Mutating a nanobody against a Streptomyces acyl carrier protein

The target is an acyl carrier protein from Streptomyces: MSADMFTIDILRRILLEGAGADDEAAITGDISQMSFEELGYDSLAALETGARIGREYGLELEDSTILDTDTLGELVTSVNQQIQALRTV

The starting nanobody, numbered sequentially like the target, is: QVQLVESGGGLVQAGGSLRLSCAASRSNVRLLLIGWYRQAPGKQRELVADIFIGGITNYADSVKGRFTIARDNAKNTAYLQMNSLKPEDTAVYYCNANIQYEGRQNLWGQGTQVTVSS

A model of the two together, with the target as the first chain:
Amino acid sequence: MSADMFTIDILRRILLEGAGADDEAAITGDISQMSFEELGYDSLAALETGARIGREYGLELEDSTILDTDTLGELVTSVNQQIQALRTV
Amino acid sequence: QVQLVESGGGLVQAGGSLRLSCAASRSNVRLLLIGWYRQAPGKQRELVADIFIGGITNYADSVKGRFTIARDNAKNTAYLQMNSLKPEDTAVYYCNANIQYEGRQNLWGQGTQVTVSS
């Protein structure tokens, strides 16, 4: 079983880059069961996070992929499914 | 259209190093994901390493710590530095890229033999 190409640790890095150092304590540790709302993100901040993920991987993530996830772990799963599509046209 | 131009294979003794290169034949191509698979006789082709356009890398467990993938976006080229080679690394190495060029396309290189003697 191959390791996932997108991980919660990569997501944490992306969140830190967007939020700056002041929010580091909120997203240190296990965030996989948390939602964007529980981290203090509104819909715009969540969509910006999705845009950053898409730029890193060459993906066009639908807004619903970002906004309809219940947890960041579920987001990681959804993004990995789309990354696998890059291996095939 | 676009082709992947591979170079860098060969024969090397165990413990040695090789560097593979893979370049897109056109400059107006976006390499969304580029990397190498390898296939030894009688085995399935397996991912070795790849690198996304944003620089995120992935490696097979069997090569972590020994192989390094990098890309030069200005040259539309990826490089696989293979250190501490073992006989088990012997295979044909194939460059693979997912590209944006008149739509999305997936391309394979022709393959490069890497042989590691004990």

All structures and effects on binding described here are computed predictions, not measurements.

The first mutant, D50T/G54N/R104D/N106Y, is predicted to bind worse than the starting nanobody. In the starting complex, Asp50 in CDR2 forms a salt bridge with target Arg87, while Gly54 and CDR3's Arg104 hydrogen-bond to the backbone of target Glu56 and Gly58, respectively. Asn106 only grazes the target. The mutant has no reliable placement, but threonine cannot make the salt bridge, a plausible cost.

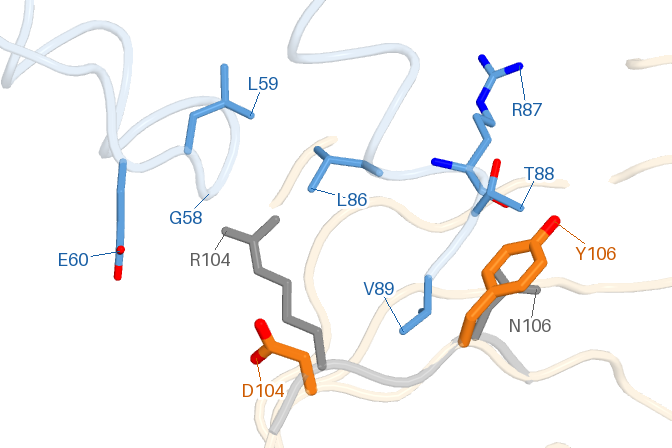
N106Y and R104D on the starting pose near target Gly58, Glu60 and Val89, with old side chains gray, new ones orange and target residues blue. Throughout, dashed lines are the polar contacts of just the one model drawn; the discussion ignores those that don't recur across predictions.

With I34V/I56V/I99V/N106S, predicted affinity decreases. Ile34 and Ile99 make no lasting target contact, whereas Ile56 in CDR2 rests against target Ile10, Glu56 and Tyr57. Valine is one carbon smaller and may fill that space less well, although the new complex is too uncertain to show it.

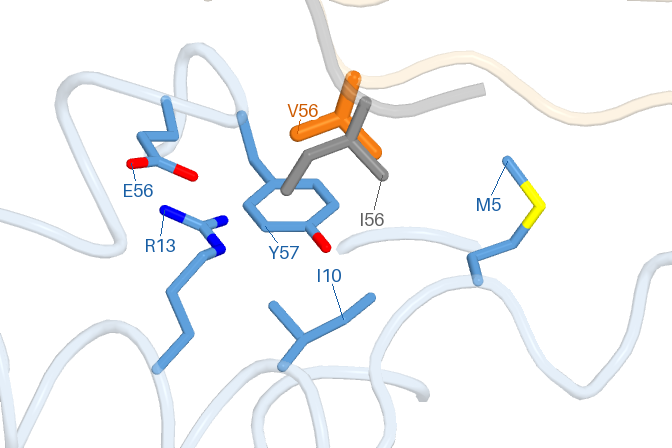
I56V beside target Ile10, Glu56 and Tyr57.

G54Y/I56L is predicted to be harmful, and no clear binding mode emerges. Leucine keeps position 56 hydrophobic but moves its branch point. Tyrosine adds a large ring where Gly54 meets target Glu56 backbone to backbone, and might crowd that close approach.

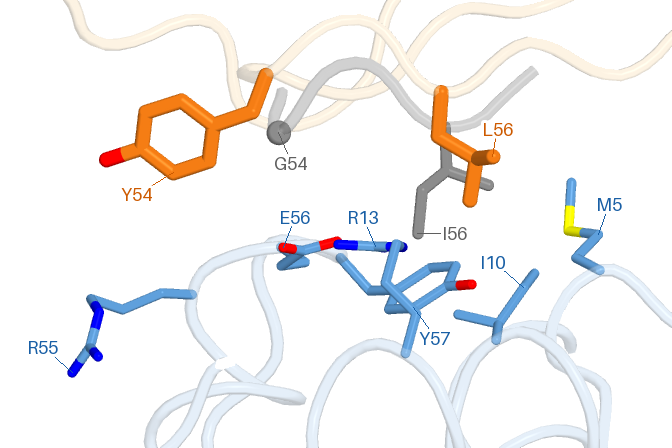
I56L and G54Y near target Ile10, Glu56 and Tyr57.

Predicted binding is weaker for L33F/N98E. Leu33 in CDR1 lightly brushes target Leu86 and Arg87, and Asn98 in CDR3 hydrogen-bonds to the Leu86 backbone. Glutamate normally cannot donate a hydrogen bond to a carbonyl as asparagine can, which may matter, but the mutant's contacts are unresolved.

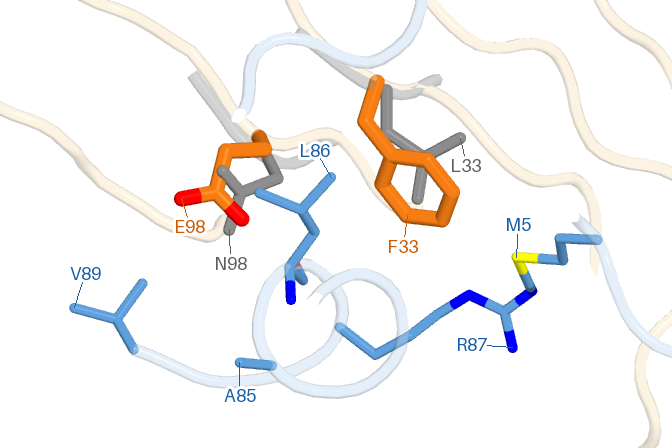
L33F and N98E, overlaid on the starting pose, near target Leu86 and Arg87.

For R30E/F52L/N98R/N106A, predicted affinity increases, making it the current lead. Arg98 keeps the hydrogen bond to the backbone of target Leu86 and also lies against that residue, as its long side chain allows. In CDR2, Leu52 retains phenylalanine's contacts with target Tyr57 and Ile83 but gives up Met5. The neighbors appear to compensate, with Ile56 reaching target Met5 and Ile53 reaching Tyr57. Positions 30 and 106 make little or no contact. No single mutation can be credited, and all four are carried forward.

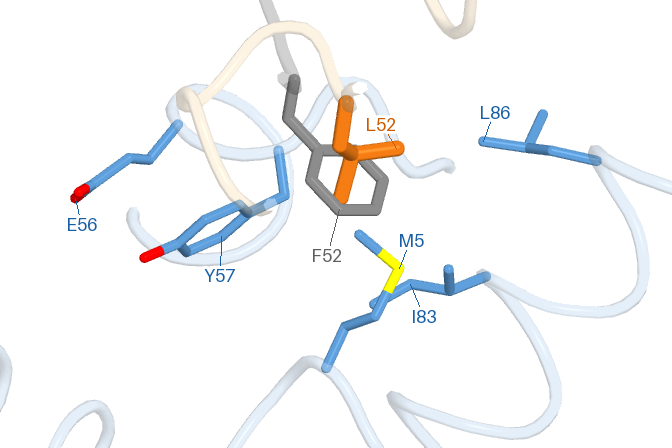
F52L among target Met5, Tyr57 and Ile83.

L33W/I56F/N58V/R104Y is predicted to bind worse than the current lead. There, Leu33 sits against target Leu86 and Arg87, Ile56 and Asn58 share target Met5, and Arg104 spans target Gly58 and Glu60. Aromatic rings may fit these occupied sites poorly, though there is no dependable structure to check.

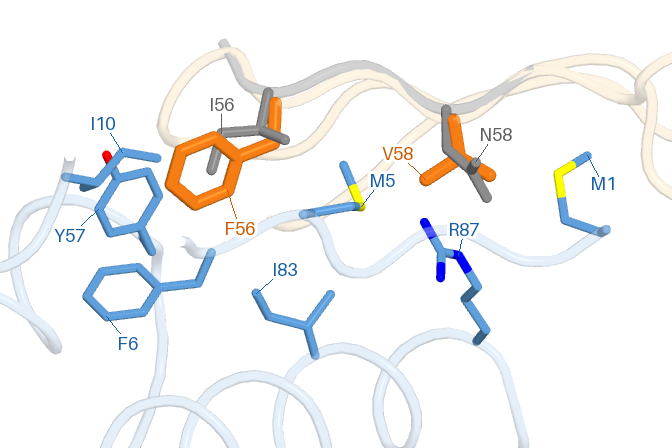
I56F and N58V on the lead's pose near target Met5, Ile10 and Tyr57.

Predicted affinity decreases sharply with L33I/I53T/G54R, and the nanobody's position becomes uncertain. Threonine offers less hydrophobic surface to target Tyr57 than Ile53 did, and isoleucine reshapes the contact with target Leu86. Arginine could in principle pair with target Glu56, but like the earlier asparagine and tyrosine, it may restrict a loop that needs glycine's flexibility.

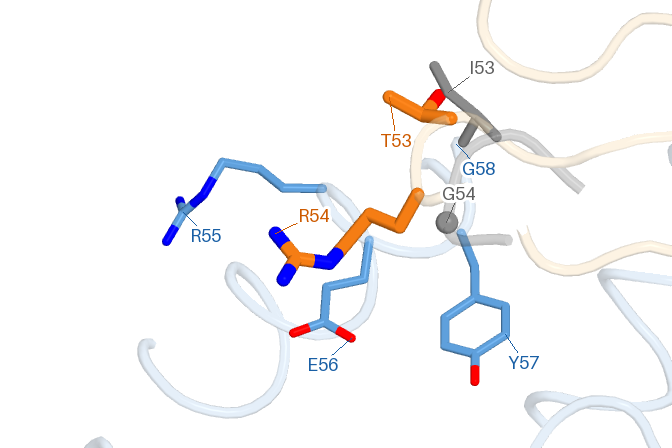
G54R and I53T beside target Glu56 and Tyr57.

L33R/T57Q/Y59F/R98L is predicted to be very damaging. The nanobody's Thr57 and Tyr59 have little or no target contact, so suspicion falls on the other sites. Arg33 would put a positive charge near target Arg87, and Leu98 has no side-chain donor for the backbone of target Leu86. Both explanations are inferences, since the complex is poorly defined.

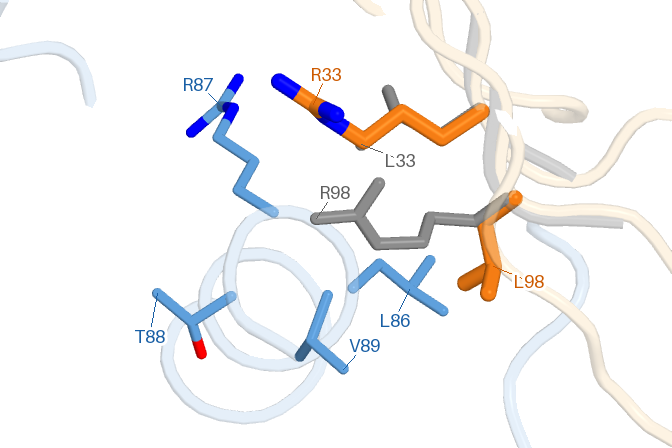
R98L and L33R, overlaid on the lead's pose, near target Leu86 and Arg87.

L32I/N58E gives weaker predicted binding. Leu32 in CDR1 only skims target Gly58 and Leu86, and Asn58 in CDR2 leans on target Met5. No trustworthy arrangement is found for the mutant, and these modest contacts do not explain the loss.

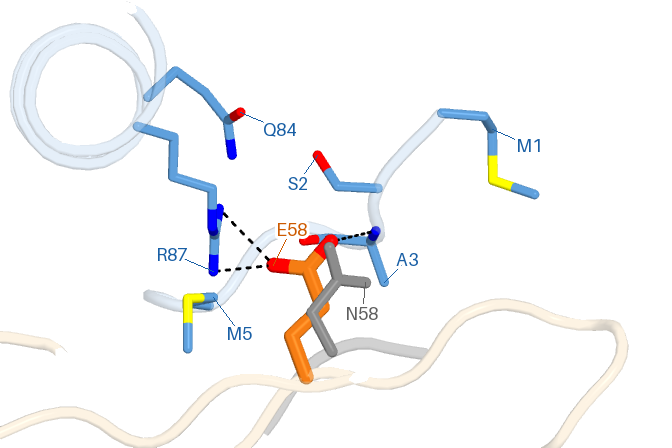
N58E near target Met1, Met5 and Arg87.

L33P/I56F/N58Q/A106I is predicted to bind much worse. Proline removes a backbone NH and leucine's reach toward target Leu86 and Arg87, while phenylalanine again brings a rigid ring to target Met5, Ile10 and Tyr57. Ala106 had only a glancing contact with target Val89. With no credible placement, the causes cannot be separated.

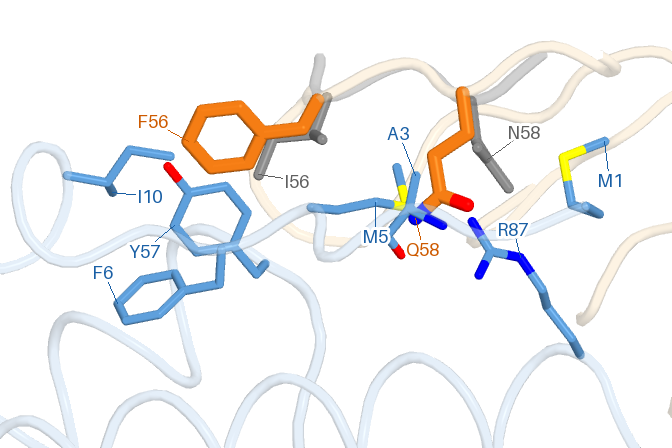
N58Q and I56F on the lead's pose near target Met5, Tyr57 and Arg87.

Under L52T/R98Q/R104V, predicted affinity decreases, and the nanobody shifts on the target. Thr52 hydrogen-bonds to target Glu56 but loses Leu52's contact with Ile83. Gln98 still touches target Leu86 but now bonds to the backbone of Tyr57 and Gly58, and Val104 stays against target Gly58 and Glu60 without arginine's hydrogen bond. The nanobody's Tyr37 gains a bond to target Arg87, yet Leu33 moves from Leu86 and Arg87 to Tyr57, which Ile53 leaves. The new polar contacts apparently do not repay the lost hydrophobic fit.

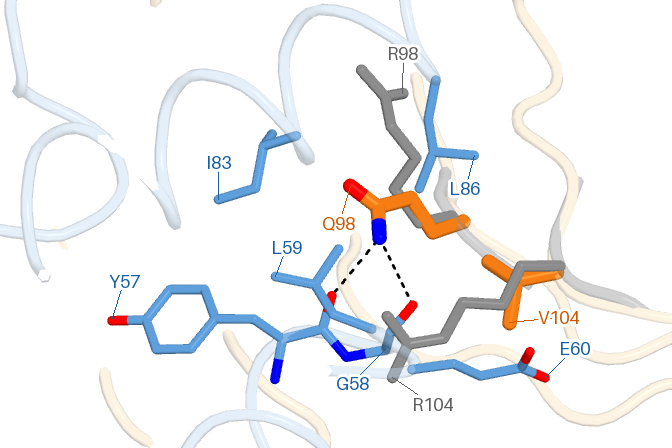
R98Q and R104V near target Tyr57, Gly58 and Glu60, with the old binder overlaid on the new pose.

Predicted binding is far weaker with L32M/T57V/R104K/A106S. Only Arg104 had substantial contacts, with the backbone of target Gly58 and with Glu60. Lysine preserves the charge but lacks arginine's flat, multi-donor tip, so geometry may matter here. The uncertain complex leaves that unconfirmed.

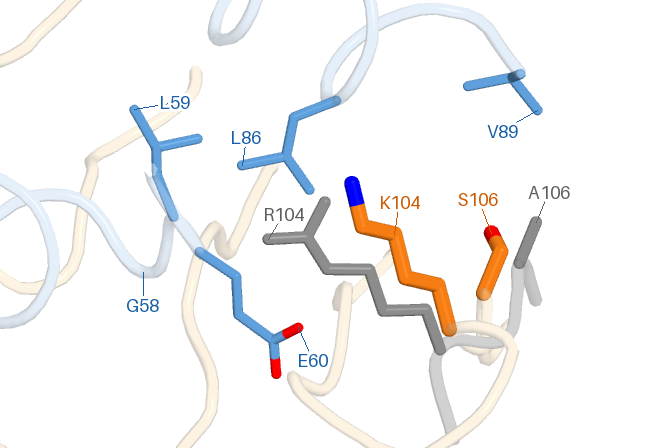
R104K and A106S near target Gly58, Glu60 and Val89.

With I56L/N58E/Q105E, predicted affinity increases greatly, and this mutant becomes the current lead. Leu56 trades target Ile10 for Asp4 and Phe6, keeps Met5 and Tyr57, and hydrogen-bonds through its backbone to target Arg87. Glu58 leaves target Met5 for Met1 and Ala3 and forms a salt bridge with Arg87. The nanobody's Thr57 and Tyr59 now pair backbone to backbone with target Asp4 and Ser2, respectively, like adjacent strands in a sheet. Glu105 has no stable contact.

Both I56L and N58E appeared earlier in mutants predicted to bind worse. They may need each other to organize this strand pairing, or their earlier companions may have masked a benefit.

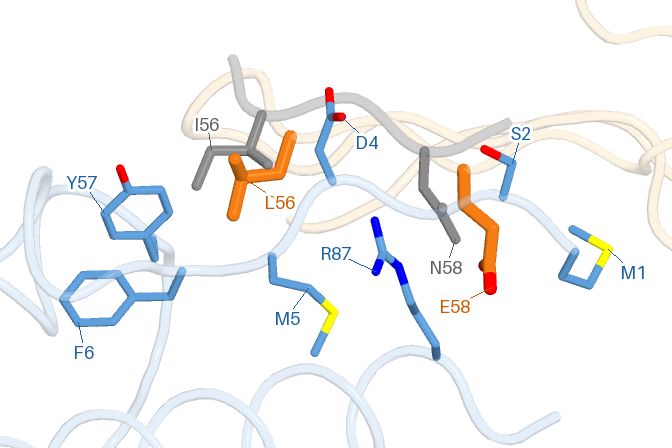
I56L and N58E with target Met1, Asp4, Met5, Phe6, Tyr57 and Arg87.

D50G/E58I is predicted to be severely harmful. It removes both carboxylates that pair with target Arg87, and the nanobody is modelled at a different site, with Ile58 against target Leu44 and Leu47 and Gly50 just reaching Leu44. This suggests that the acidic pair helps anchor the original orientation.

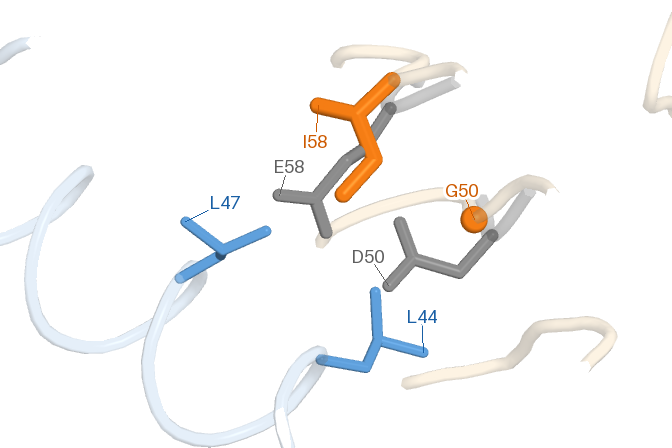
E58I and D50G near target Leu44 and Leu47, with the old binder overlaid on the new pose.

Predicted affinity decreases steeply for L52H/I53M. Both original residues cover target Tyr57, and Leu52 also reaches Ile83. Histidine is more polar and methionine more flexible, so either could loosen this hydrophobic cluster, though no firm pose shows how.

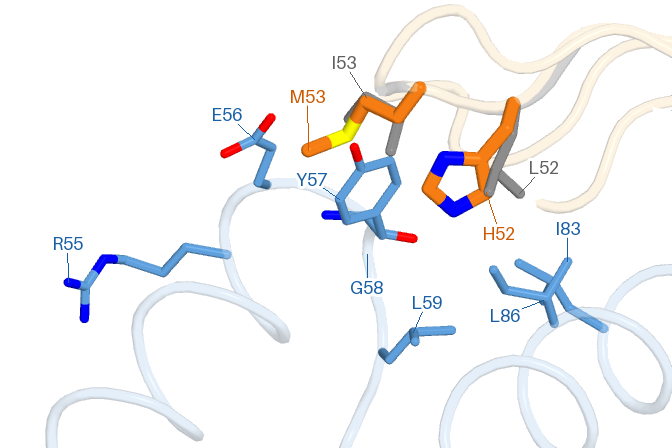
L52H and I53M on the lead's pose near target Tyr57 and Ile83.

L33Q/D50N/R98K is predicted to bind far worse, with no well-defined complex. All three positions face target Leu86 or Arg87. Asparagine mimics the shape of Asp50 without its charge, glutamine makes position 33 polar, and lysine may not reproduce Arg98's bond to the target backbone. Similar-looking residues need not do the same job.

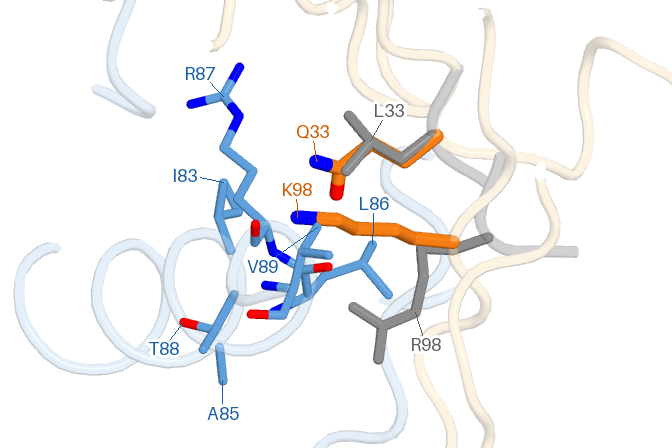
R98K and L33Q, overlaid on the lead's pose, near target Leu86, Arg87 and Thr88.

For L52F/L56A/R98N/Q100Y, predicted binding is much weaker. Phe52 regains target Met5, but Ala56 keeps only target Tyr57, and the nanobody's Thr57 loses its hydrogen bonds to target Asp4. Asn98 merely grazes target Leu86, Leu33 loses target Arg87, and Tyr100 finds no lasting partner. A few contacts appear elsewhere, but the loss around Asp4 suggests that leucine's bulk at 56 supports the strand pairing.

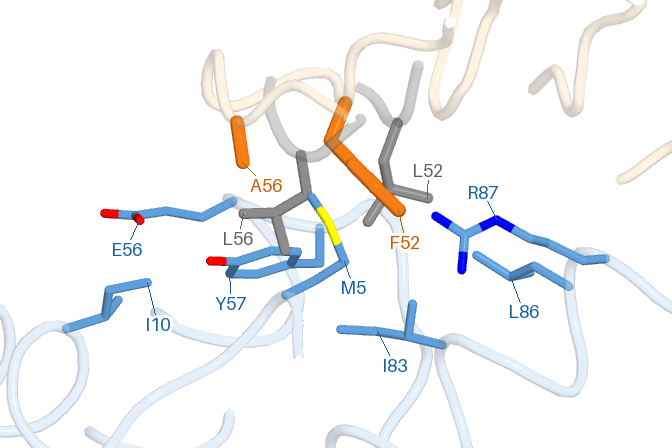
L56A and L52F among target Met5, Tyr57 and Ile83.

L33Y/G54I is predicted to be highly damaging and leaves the binding mode unresolved. Tyrosine enlarges the side chain facing target Leu86 and Arg87. Gly54 only lightly touches target Glu56 and Tyr57 in the current lead, so if isoleucine contributes, it may do so through crowding or loop strain.

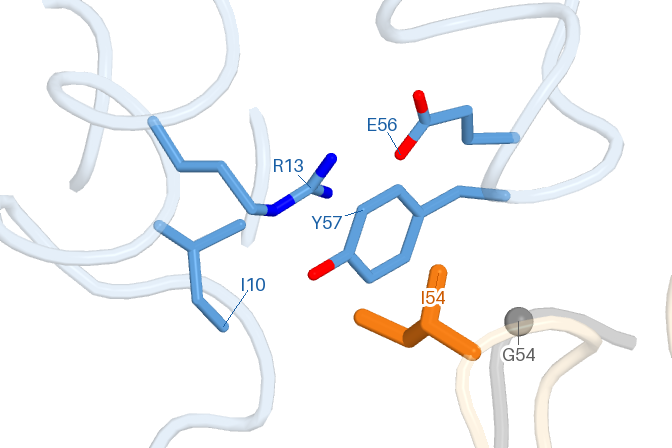
G54I near target Glu56 and Tyr57.

L32I/I34V is predicted to be helpful and becomes the current lead. Ile32 lies against target Gly58, whereas Leu32 lay against Leu86. Val34, like Ile34, makes no sustained target contact, and Asp50 gains close packing with target Arg87. A subtle settling of CDR1 is plausible, but the contacts explain little. Each mutation appeared earlier in a mutant with weaker predicted binding, so context seems to matter again.

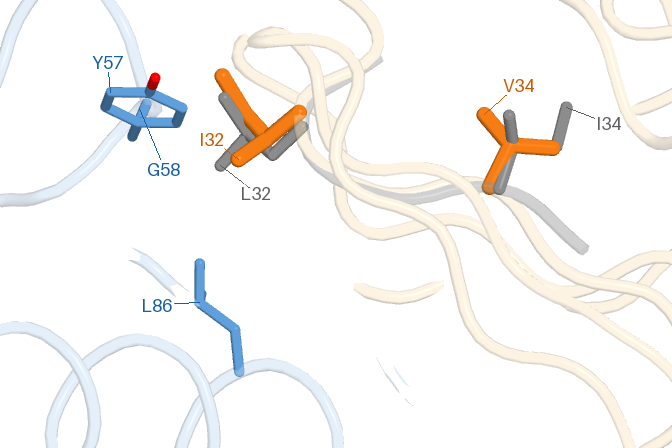
L32I and I34V near target Tyr57, Gly58 and Leu86.

The best design overall carries R30E/L32I/I34V/F52L/I56L/N58E/N98R/Q105E/N106A. It has a confidently modelled interface and is predicted to bind far better than the start: QVQLVESGGGLVQAGGSLRLSCAASRSNVELILVGWYRQAPGKQRELVADILIGGLTEYADSVKGRFTIARDNAKNTAYLQMNSLKPEDTAVYYCNARIQYEGREALWGQGTQVTVSS

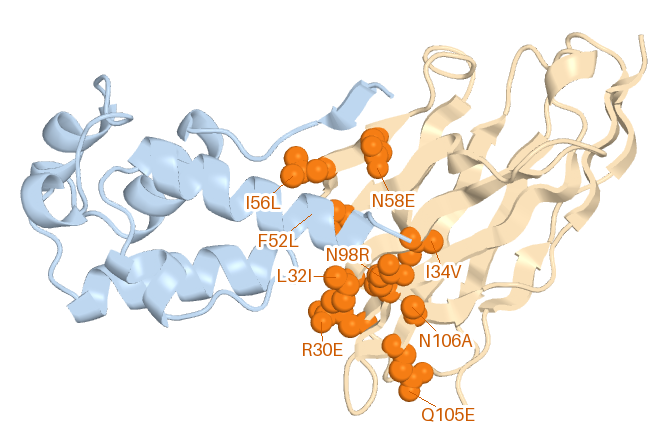
The final complex, with the target pale blue, the nanobody pale orange and the side chains that differ from the start as orange spheres.

The predictions favor a binder that surrounds target Arg87 with acidic side chains, here Asp50 and Glu58, and pairs its backbone with target Ser2 and Asp4 through Tyr59 and Thr57. They favor medium-sized aliphatic residues on the hydrophobic surfaces: Leu52 and Ile53 at target Tyr57, Leu56 at Met5 and Phe6, and Leu33 at Leu86. Arginines suit the edges, with Arg98 bonding to the backbone of target Leu86 and Thr88, and Arg104 bonding to the Gly58 backbone and forming a salt bridge with Glu60. Glycine at 54 suits the close approach to target Glu56.

The predictions argue against neutralizing Asp50, adding a side chain at 54, replacing Leu33, making 52 or 53 polar, shrinking 56 or making it aromatic, and exchanging either arginine, even for lysine. Because every mutant combines several mutations, these preferences rest on patterns across mutants, and a mutation that fares poorly in one combination may still be worth trying in another.